# Fitting a nanobody to phosphomevalonate kinase

A phenylalanine on a helix of our target, phosphomevalonate kinase, lies against hydrophobic side chains of the starting nanobody. What should the binder offer this ring and its neighbours? Every structure and binding outcome here comes from computation, and none from measurement.

Target: MKIFLISGKAGSGKNEVASIIKEQLGNTVITAFSKYIKLYALEFTDWDGRDITKPRTFLQGMGDKLRSIDENFLTDRLIQDFEVYKNNFENVIISDVRLPHEIEYIKEKCSEKVYSIRVNSTKNKRNLMESEKEHHTELDLDNYDKFDFIIENNFDENLKENIKKVLEEIK

Starting binder: EVQLVESGGGLVQAGGSLRLFCAASGFNLGNYLMAWLRQAPGKRREWVALISKEGKTSYADSVKDRFTISRDNAKNTVSLQMNSLKPEDTAIYFCARFGTRRGLLWGQGTQVTVSS

Computed backbone of the complex, before any changes:
């Protein structure tokens, strides 16, 4: 089984990239860290599981609290499911990787081939506020330089071909 | 059988103290992240305190500096020391275990009532 770790800023199109990878590879499951936080919300609250009724305060707070007291807790929970996925799928995609240590920990703990992919969006370059924000060089994944691949998403027809070229290098 | 049993609840005057206990059976508590939650009548269940396998703790703002979560792995227990109790602390208190494929494990709860 191959493991694909997708990261990117909000609005970068990382979910779209994940869907295209699944489409081109076949036999692939897409999952996320947020899935497990939602499962806990179903257990601990009266939430009925619908997005319109989701307990936003619980979801936001629980994820942050869990990461703060045990940085590997959510990642370990995710890795436990890989034993199930490898029986049914050739590939797994994690669509919402947020932190450098999540990437490094998965690479350390898993014997499977792990590929980290950063999705960048060039359409954000036209926002002049970005030049002021990019003086902050201490952003977690923005300064991470060990991604296996970088995909530029211009929200055009080239995206599928760019992804295809990346996947041809993975063998 | 795998279970959690809470105890130590009761009636206490405002400003008083209680210590809650959570006894685990059928598994090693030391291998898990543990929590205390509470539910007041007519309210949603809320987080009170978390403790990692290594003993690192986190608290809800409403109980910070008044409540202390601790674990005793030799006795297979988690406890919650509650000081400076207020009427708004009145609730059923639950102990919970995280991080298993069988979902979350929690007990029946223990009632805490704080009178003015």
């Amino acid at each position: 089984m191959k493991i694909f770790l997708i990261s990117g800023k909000a609005g970068s199109g990382k979910n779209e990239v994940a869907s295209i990878i699944k489409e081109q590879l076949g036999n692939t499951v897409i999952t996320a860290f947020s899935k497990y936080i939602k499962l806990y919300a179903l257990e601990f609250t009266d939430w009925d599981g619908r997005d319109i009724t989701k307990p936003r305060t619980f979801l936001q707070g629980m994820g942050d609290k869990l990461r703060s007291i045990d940085e590997n807790f959510l990642t370990d929970r995710l890795i436990q499911d890989f034993e199930v996925y490898k029986n049914n799928f050739e590939n797994v995609i994690i669509s919402d990787v947020r932190l450098p240590h999540e990437i490094e920990y998965i690479k350390e703990k898993c014997s499977e081939k792990v590929y980290s992919i950063r999705v960048n969006s060039t359409k954000n370059k036209r926002n002049l506020m970005e030049s002021e924000k990019e003086h902050h060089t201490e952003l977690d994944l923005d300064n991470y330089d060990k991604f296996d691949f970088i995909i530029e998403n211009n929200f055009d027809e080239n995206l599928k071909e760019n992804i295809k070229k990346v996947l041809e290098e993975i063998k | 059988e795998v279970q959690l049993v809470e105890s130590g609840g009761g009636l206490v005057q405002a400003g008083g103290s209680l210590r809650l206990f959570c006894a685990a059976s059928g598994f090693n508590l030391g291998n898990y992240l543990m929590a205390w939650l509470r539910q007041a009548p007519g309210k949603r269940r809320e987080w009170v305190a978390l403790i990692s396998k290594e003993g690192k703790t986190s608290y809800a703002d409403s109980v910070k500096d008044r409540f202390t979560i601790s674990r005793d792995n030799a006795k297979n227990t988690v406890s919650l020391q509650m000081n400076s109790l207020k009427p708004e602390d009145t609730a059923i208190y639950f102990c919970a275990r995280f991080g298993t494929r069988r979902g979350l494990l929690w007990g029946q709860g223990t009632q805490v009532t704080v009178s003015s």

Numbering is sequential along each chain and follows no antibody scheme. That phenylalanine is target F44. Mutations are always in the binder, and each design is built on and compared with the current lead, initially the starting binder.

## S52F and A96V

Problem. Binder S52 in CDR2 grazes target I69 and D70, while A96 in CDR3 has no stable contact. Could S52F with A96V boost affinity?

Solution. No, predicted binding falls sharply. No reliable complex emerges, so contacts cannot tell us which mutation is responsible.

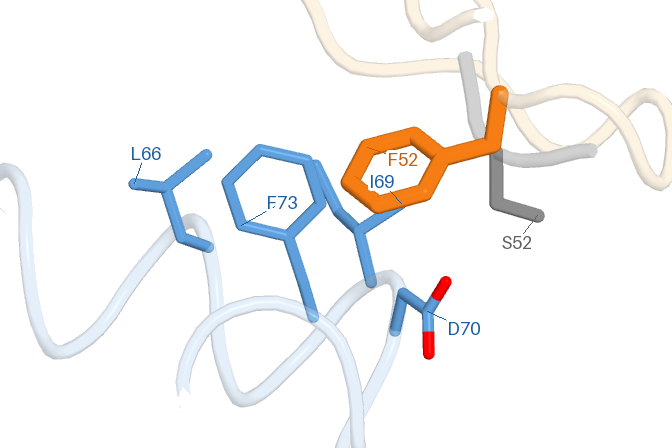
S52F beside target L66, I69, D70 and F73, with the old side chain gray, the new one orange and target residues blue. These views use one predicted model apiece and draw its polar contacts as dashes; the text follows the consensus of the predictions, so the two can differ.

## R101Q

Problem. Binder R101 in CDR3 forms a salt bridge with target D81. Does R101Q make the binder stickier?

Solution. No, it is predicted to be about equally sticky. Q101 makes backbone hydrogen bonds with target R77 and Q80, which may offset the lost bridge. The mutation is not kept.

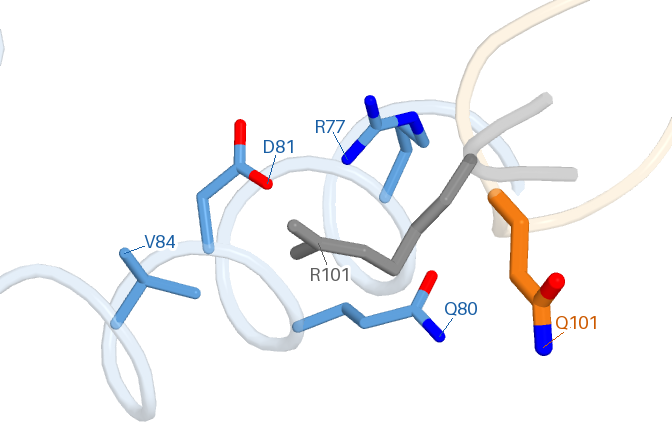
R101Q beside target R77, Q80, D81 and V84.

## I51V

Problem. Binder I51 in CDR2 only brushes target I69. Claim: the I51V design and the current lead bind about equally. True or false?

Solution. True, as modelled. Valine brushes the same residue, so the missing carbon probably contributes little. We keep isoleucine.

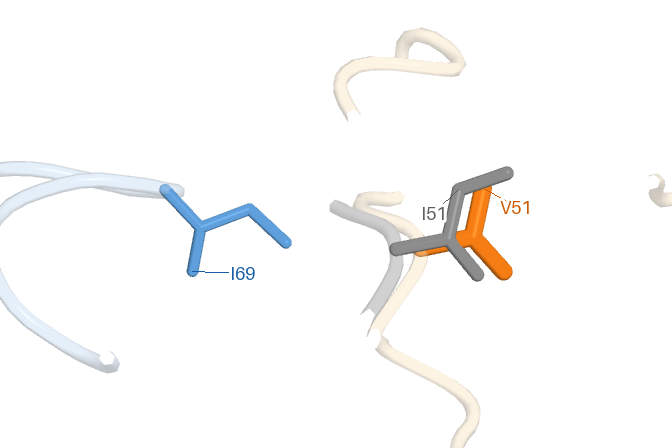
I51V beside target I69.

## S58A

Problem. Binder S58 in CDR2 lightly touches target K65 and I69. Is binding lost with S58A?

Solution. No, predicted binding improves, and this becomes the current lead. Alanine rests against target K65, perhaps because a methyl suits lysine's hydrocarbon stem better than a hydroxyl does. The gain comes even though binder R101 loses its salt bridge to target D81.

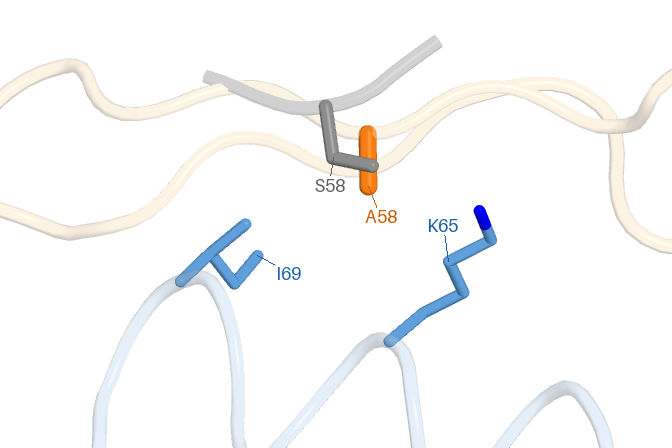
S58A beside target K65 and I69.

## S52D

Problem. Binder S52 now sits against target I69. Could S52D boost affinity?

Solution. No, computed binding drops steeply, with no trustworthy placement of the binder. A carboxylate is probably costly beside hydrophobic I69 and acidic D70 of the target.

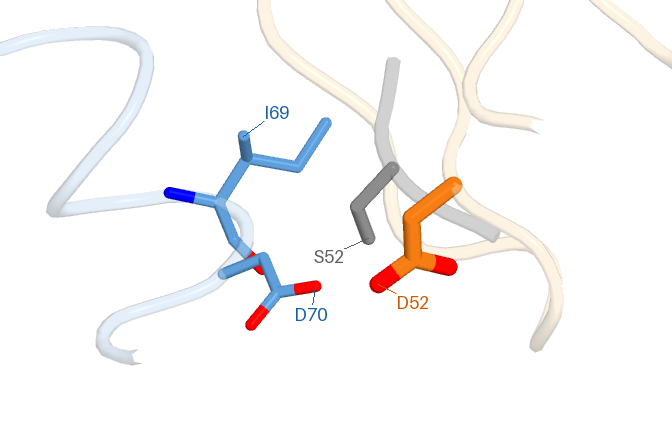
S52D beside target I69 and D70.

## I51A and F98R

Problem. Binder I51 grazes target I69, while F98 in CDR3 nestles among target Y40, F44, M62, L66 and F73. Do I51A and F98R make the binder stickier?

Solution. No, it is predicted to be far less sticky, and its placement is uncertain. Burying arginine's charge in an oily patch is a plausible cause, though I51A may contribute.

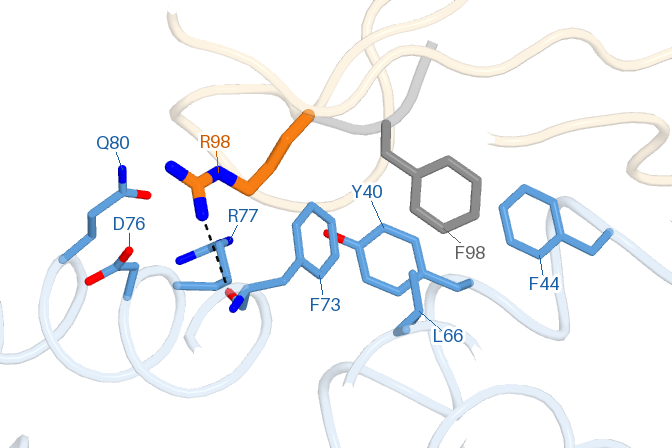
F98R beside target residues including Y40, F44, L66 and F73.

## S52F and F98Y

Problem. Binder S52 meets target I69, and binder F98 occupies the patch around target F44. Claim: S52F with F98Y leaves binding about equal. True or false?

Solution. False; modelled binding is far worse, with no dependable complex. Both mutations add bulk, so crowding is possible, but this pair alone cannot apportion the loss.

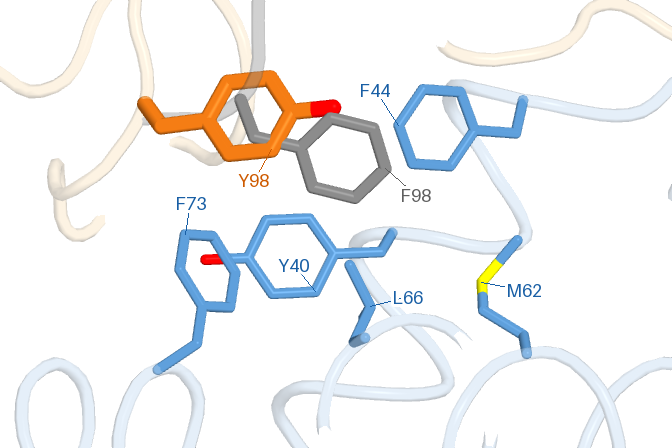
F98Y beside target Y40, F44, M62, L66 and F73.

## L50V and I51F

Problem. Binder L50 in CDR2 lies against target M62, K65, L66 and I69, and its neighbour I51 skims target I69. Is binding lost with L50V and I51F?

Solution. Yes, predicted binding declines greatly, and no clear docking emerges. Valine may fall short of the target, or phenylalanine may distort CDR2; we cannot separate the two.

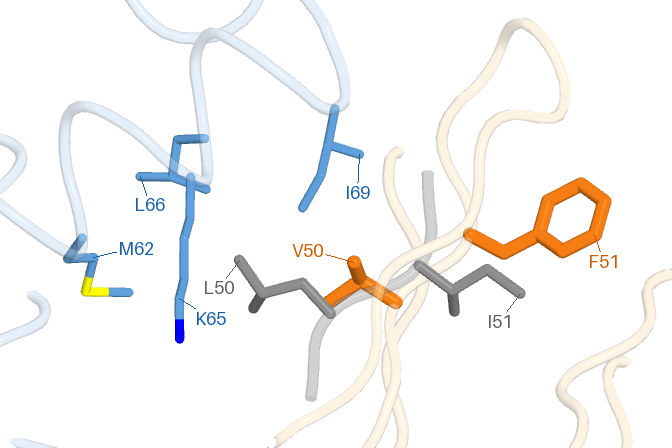
L50V and I51F beside target M62, K65, L66 and I69.

## F98H

Problem. Binder F98 contacts target Y40, F44, M62, L66 and F73. Could F98H boost affinity?

Solution. No, binding is expected to fall sharply, and the new contacts are uncertain. Histidine retains a ring, but is probably too small and polar for these neighbours.

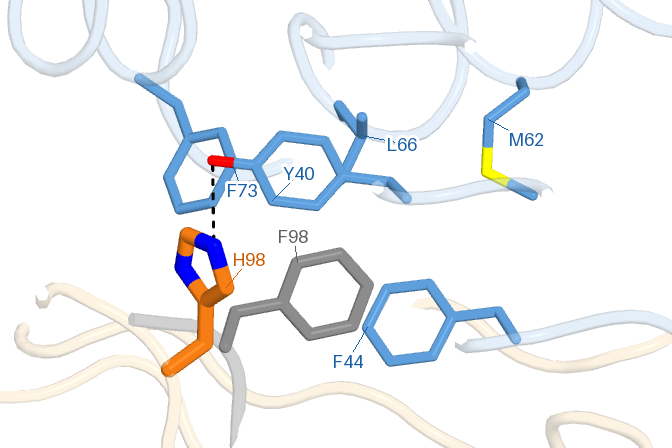
F98H beside target Y40, F44, M62, L66 and F73.

## F98Y

Problem. Binder F98 sits in that same hydrophobic patch. Does F98Y alone make the binder stickier?

Solution. No, it is predicted to be less sticky, though the loss is smaller than with histidine. Without a reliable complex, we can only infer that the hydroxyl lacks room or a partner. The larger loss when S52F accompanies it suggests that S52F does harm too.

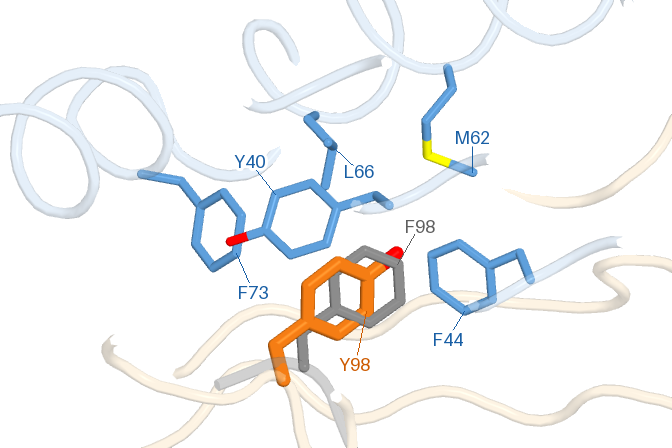
F98Y beside target Y40, F44, M62, L66 and F73.

## Y59S

Problem. Binder Y59 in CDR2 hardly reaches target K65. Claim: the Y59S design and the current lead bind about equally. True or false?

Solution. True, by prediction. Serine has the same marginal contact, suggesting the ring adds little, although binder A96 loses a contact with target F44. We keep tyrosine.

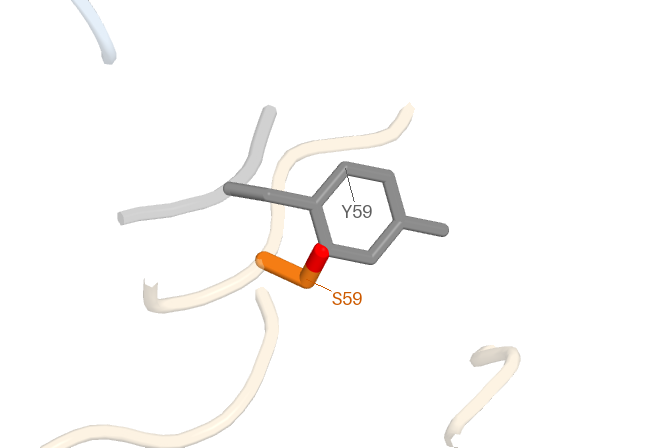
Y59S, with no target residue near enough to be drawn.

## L33F

Problem. Binder L33 in CDR1 leans on target L66, I69 and F73. Is binding lost with L33F?

Solution. No, predicted binding rises, and L33F joins S58A in the current lead. The ring meets target I69, D70 and F73, plausibly offering broader packing and an aromatic partner for F73. Binder framework residue R45 also gains hydrogen bonds to the backbone of target E43 and T45.

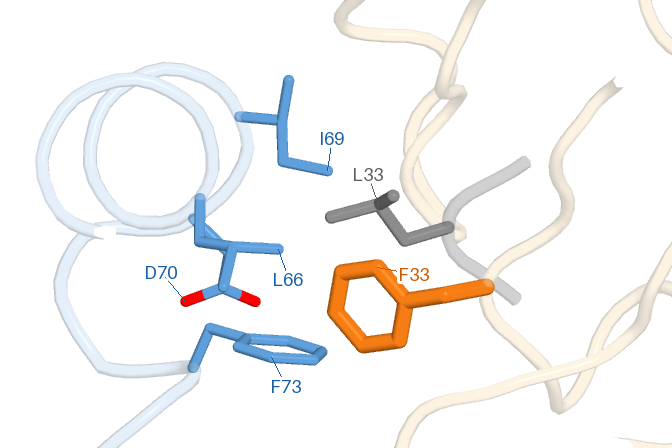
L33F beside target L66, I69, D70 and F73.

## S52V and E54R

Problem. In CDR2, binder S52 touches target I69, and binder E54 lies near the like charge of target D70. Could S52V with E54R boost affinity?

Solution. No, computed binding is much weaker, with no credible docking. Reversing the charge looks attractive, but branched valine may crowd position 52. Neither mutation is isolated here.

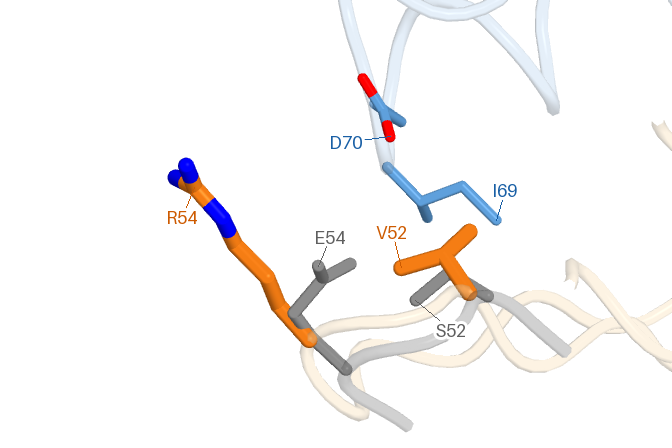
S52V and E54R beside target I69 and D70.

## S52I

Problem. Binder S52 rests on hydrophobic target I69. Does S52I make the binder stickier?

Solution. No, it is predicted to be far less sticky, with no reliable placement. Since both charged and oily replacements fare badly, this position probably needs serine's small size, its hydroxyl, or both.

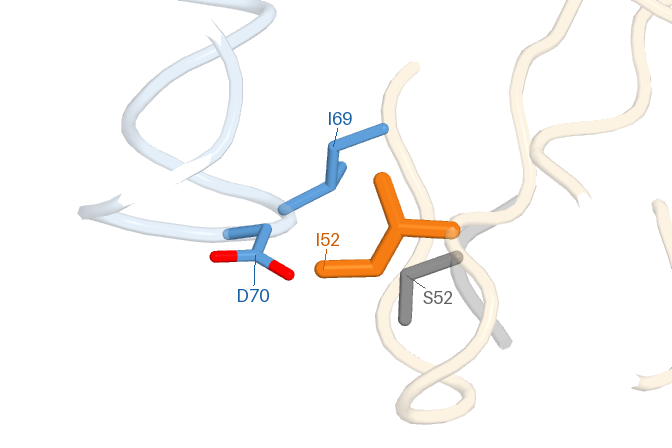
S52I laid onto the earlier design's pose, beside target I69 and D70.

## F98V

Problem. Binder F98 now contacts target F44, L66 and F73. Claim: F98V leaves binding about equal. True or false?

Solution. False; modelled binding is far worse. Valine touches target Y40 and F44 but gives up L66 and F73, and binder S52 loses its packing against target I69. Hydrophobicity apparently needs to come with enough reach to span the patch.

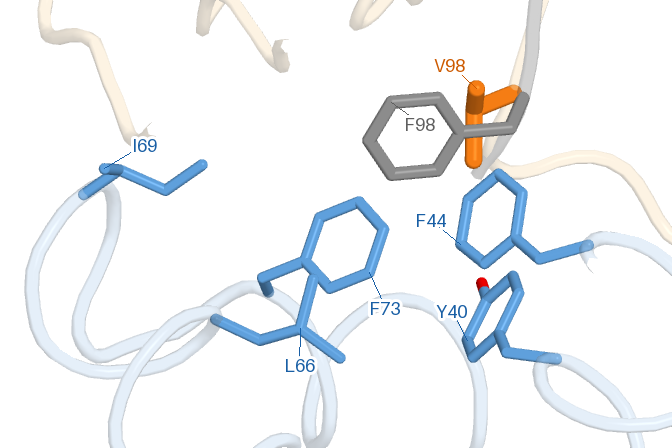
F98V beside target Y40, F44, L66, I69 and F73.

## A58W and R101N

Problem. Binder A58 lies against target K65, and binder R101 against target R77. Is binding lost with A58W and R101N?

Solution. Yes, predicted binding declines steeply, leaving no dependable contacts to inspect. Since position 101 tolerates glutamine, tryptophan's bulk is the likelier cause, but that remains unproven.

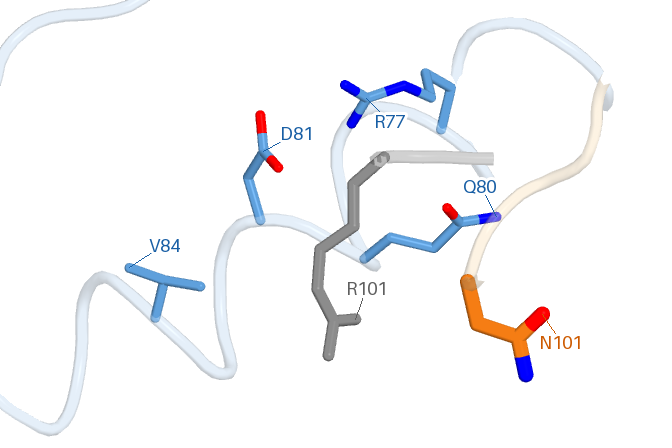
R101N laid onto the earlier design's pose, beside target R77, Q80, D81 and V84.

## E54I

Problem. Binder E54 still sits near acidic target D70. Could E54I boost affinity?

Solution. No, binding is expected to stay level. Isoleucine removes the like charge but finds no stable contact, suggesting that any repulsion costs little. We keep glutamate.

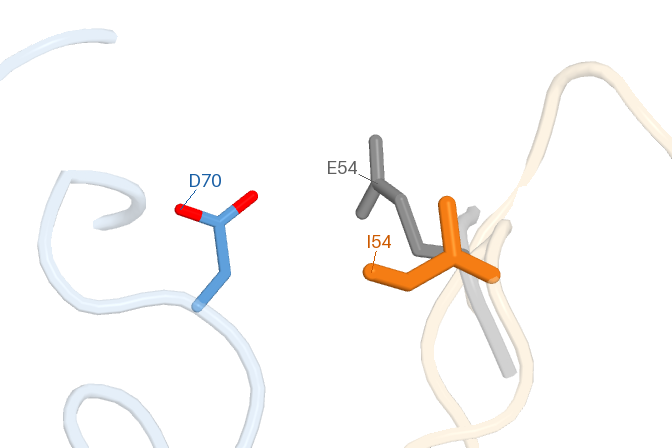
E54I beside target D70.

## T100D and L104V

Problem. In CDR3, binder T100 grazes target R77, and binder L104 lies against target E43 and F44. Do T100D and L104V make the binder stickier?

Solution. Yes, it is predicted to be stickier, and both mutations are kept. V104 meets target Y40 as well as E43 and F44, while D100 only skims target Y40, R77 and Q80. Binder G99 gains a backbone hydrogen bond to target Y40, and binder W106 settles against target F44, although binder R44 loses its salt bridge to target D46. Valine may let the loop sit closer, or aspartate may suit the charge of target R77; neither can take sole credit.

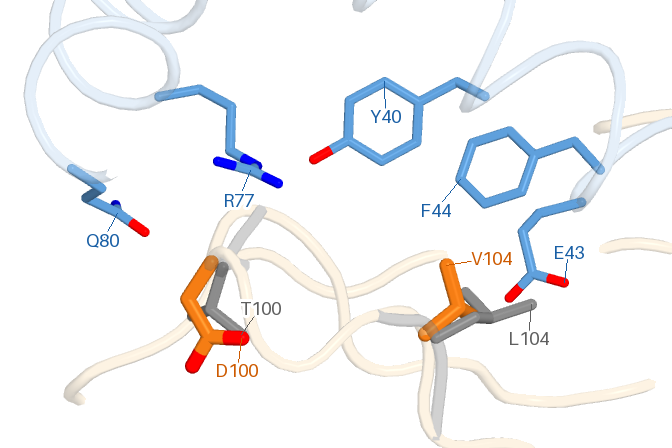
L104V and T100D beside target Y40, E43, F44, R77 and Q80.

## What the target wants

The best design carries L33F, S58A, T100D and L104V. It is predicted to bind far better than the start, through a confidently modelled interface.

Final binder: EVQLVESGGGLVQAGGSLRLFCAASGFNLGNYFMAWLRQAPGKRREWVALISKEGKTAYADSVKDRFTISRDNAKNTVSLQMNSLKPEDTAIYFCARFGDRRGVLWGQGTQVTVSS

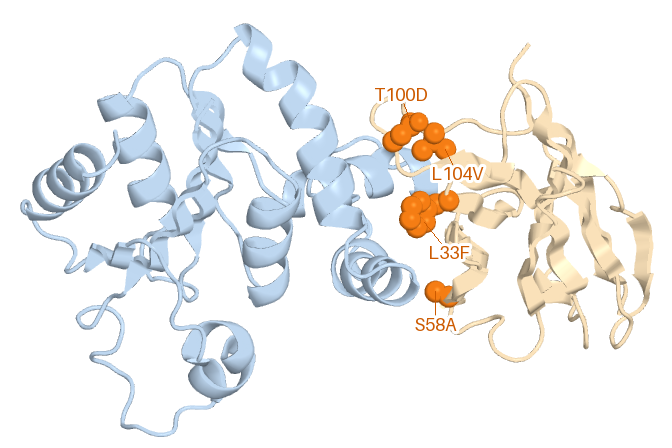
The final complex, with the target pale blue, the binder pale orange and side chains that differ from the start as orange spheres.

The predictions favor hydrophobic coverage of the target's helical face. Binder F98 spans target Y40, F44, L66 and F73, and is preferred to every replacement tried. Binder L37, V104 and W106 surround target F44, while binder W47 covers target F58, M62 and K65. At binder position 33, phenylalanine is favored over leucine against target I69 and F73.

In CDR2, the predictions favor small side chains at positions 52 and 58. Binder S52 ends up hydrogen bonded to the backbone of target I69. Alanine is preferred to serine at 58, although its packing against target K65 is not evident in the final complex. In CDR3, D100 and V104 are supported as a pair.

The starting salt bridges appear dispensable, and binder positions 54, 59 and 101 each tolerate a substitution without predicted gain. What the predictions advise against is added bulk or charge at binder position 52, and a smaller or more polar side chain at 98.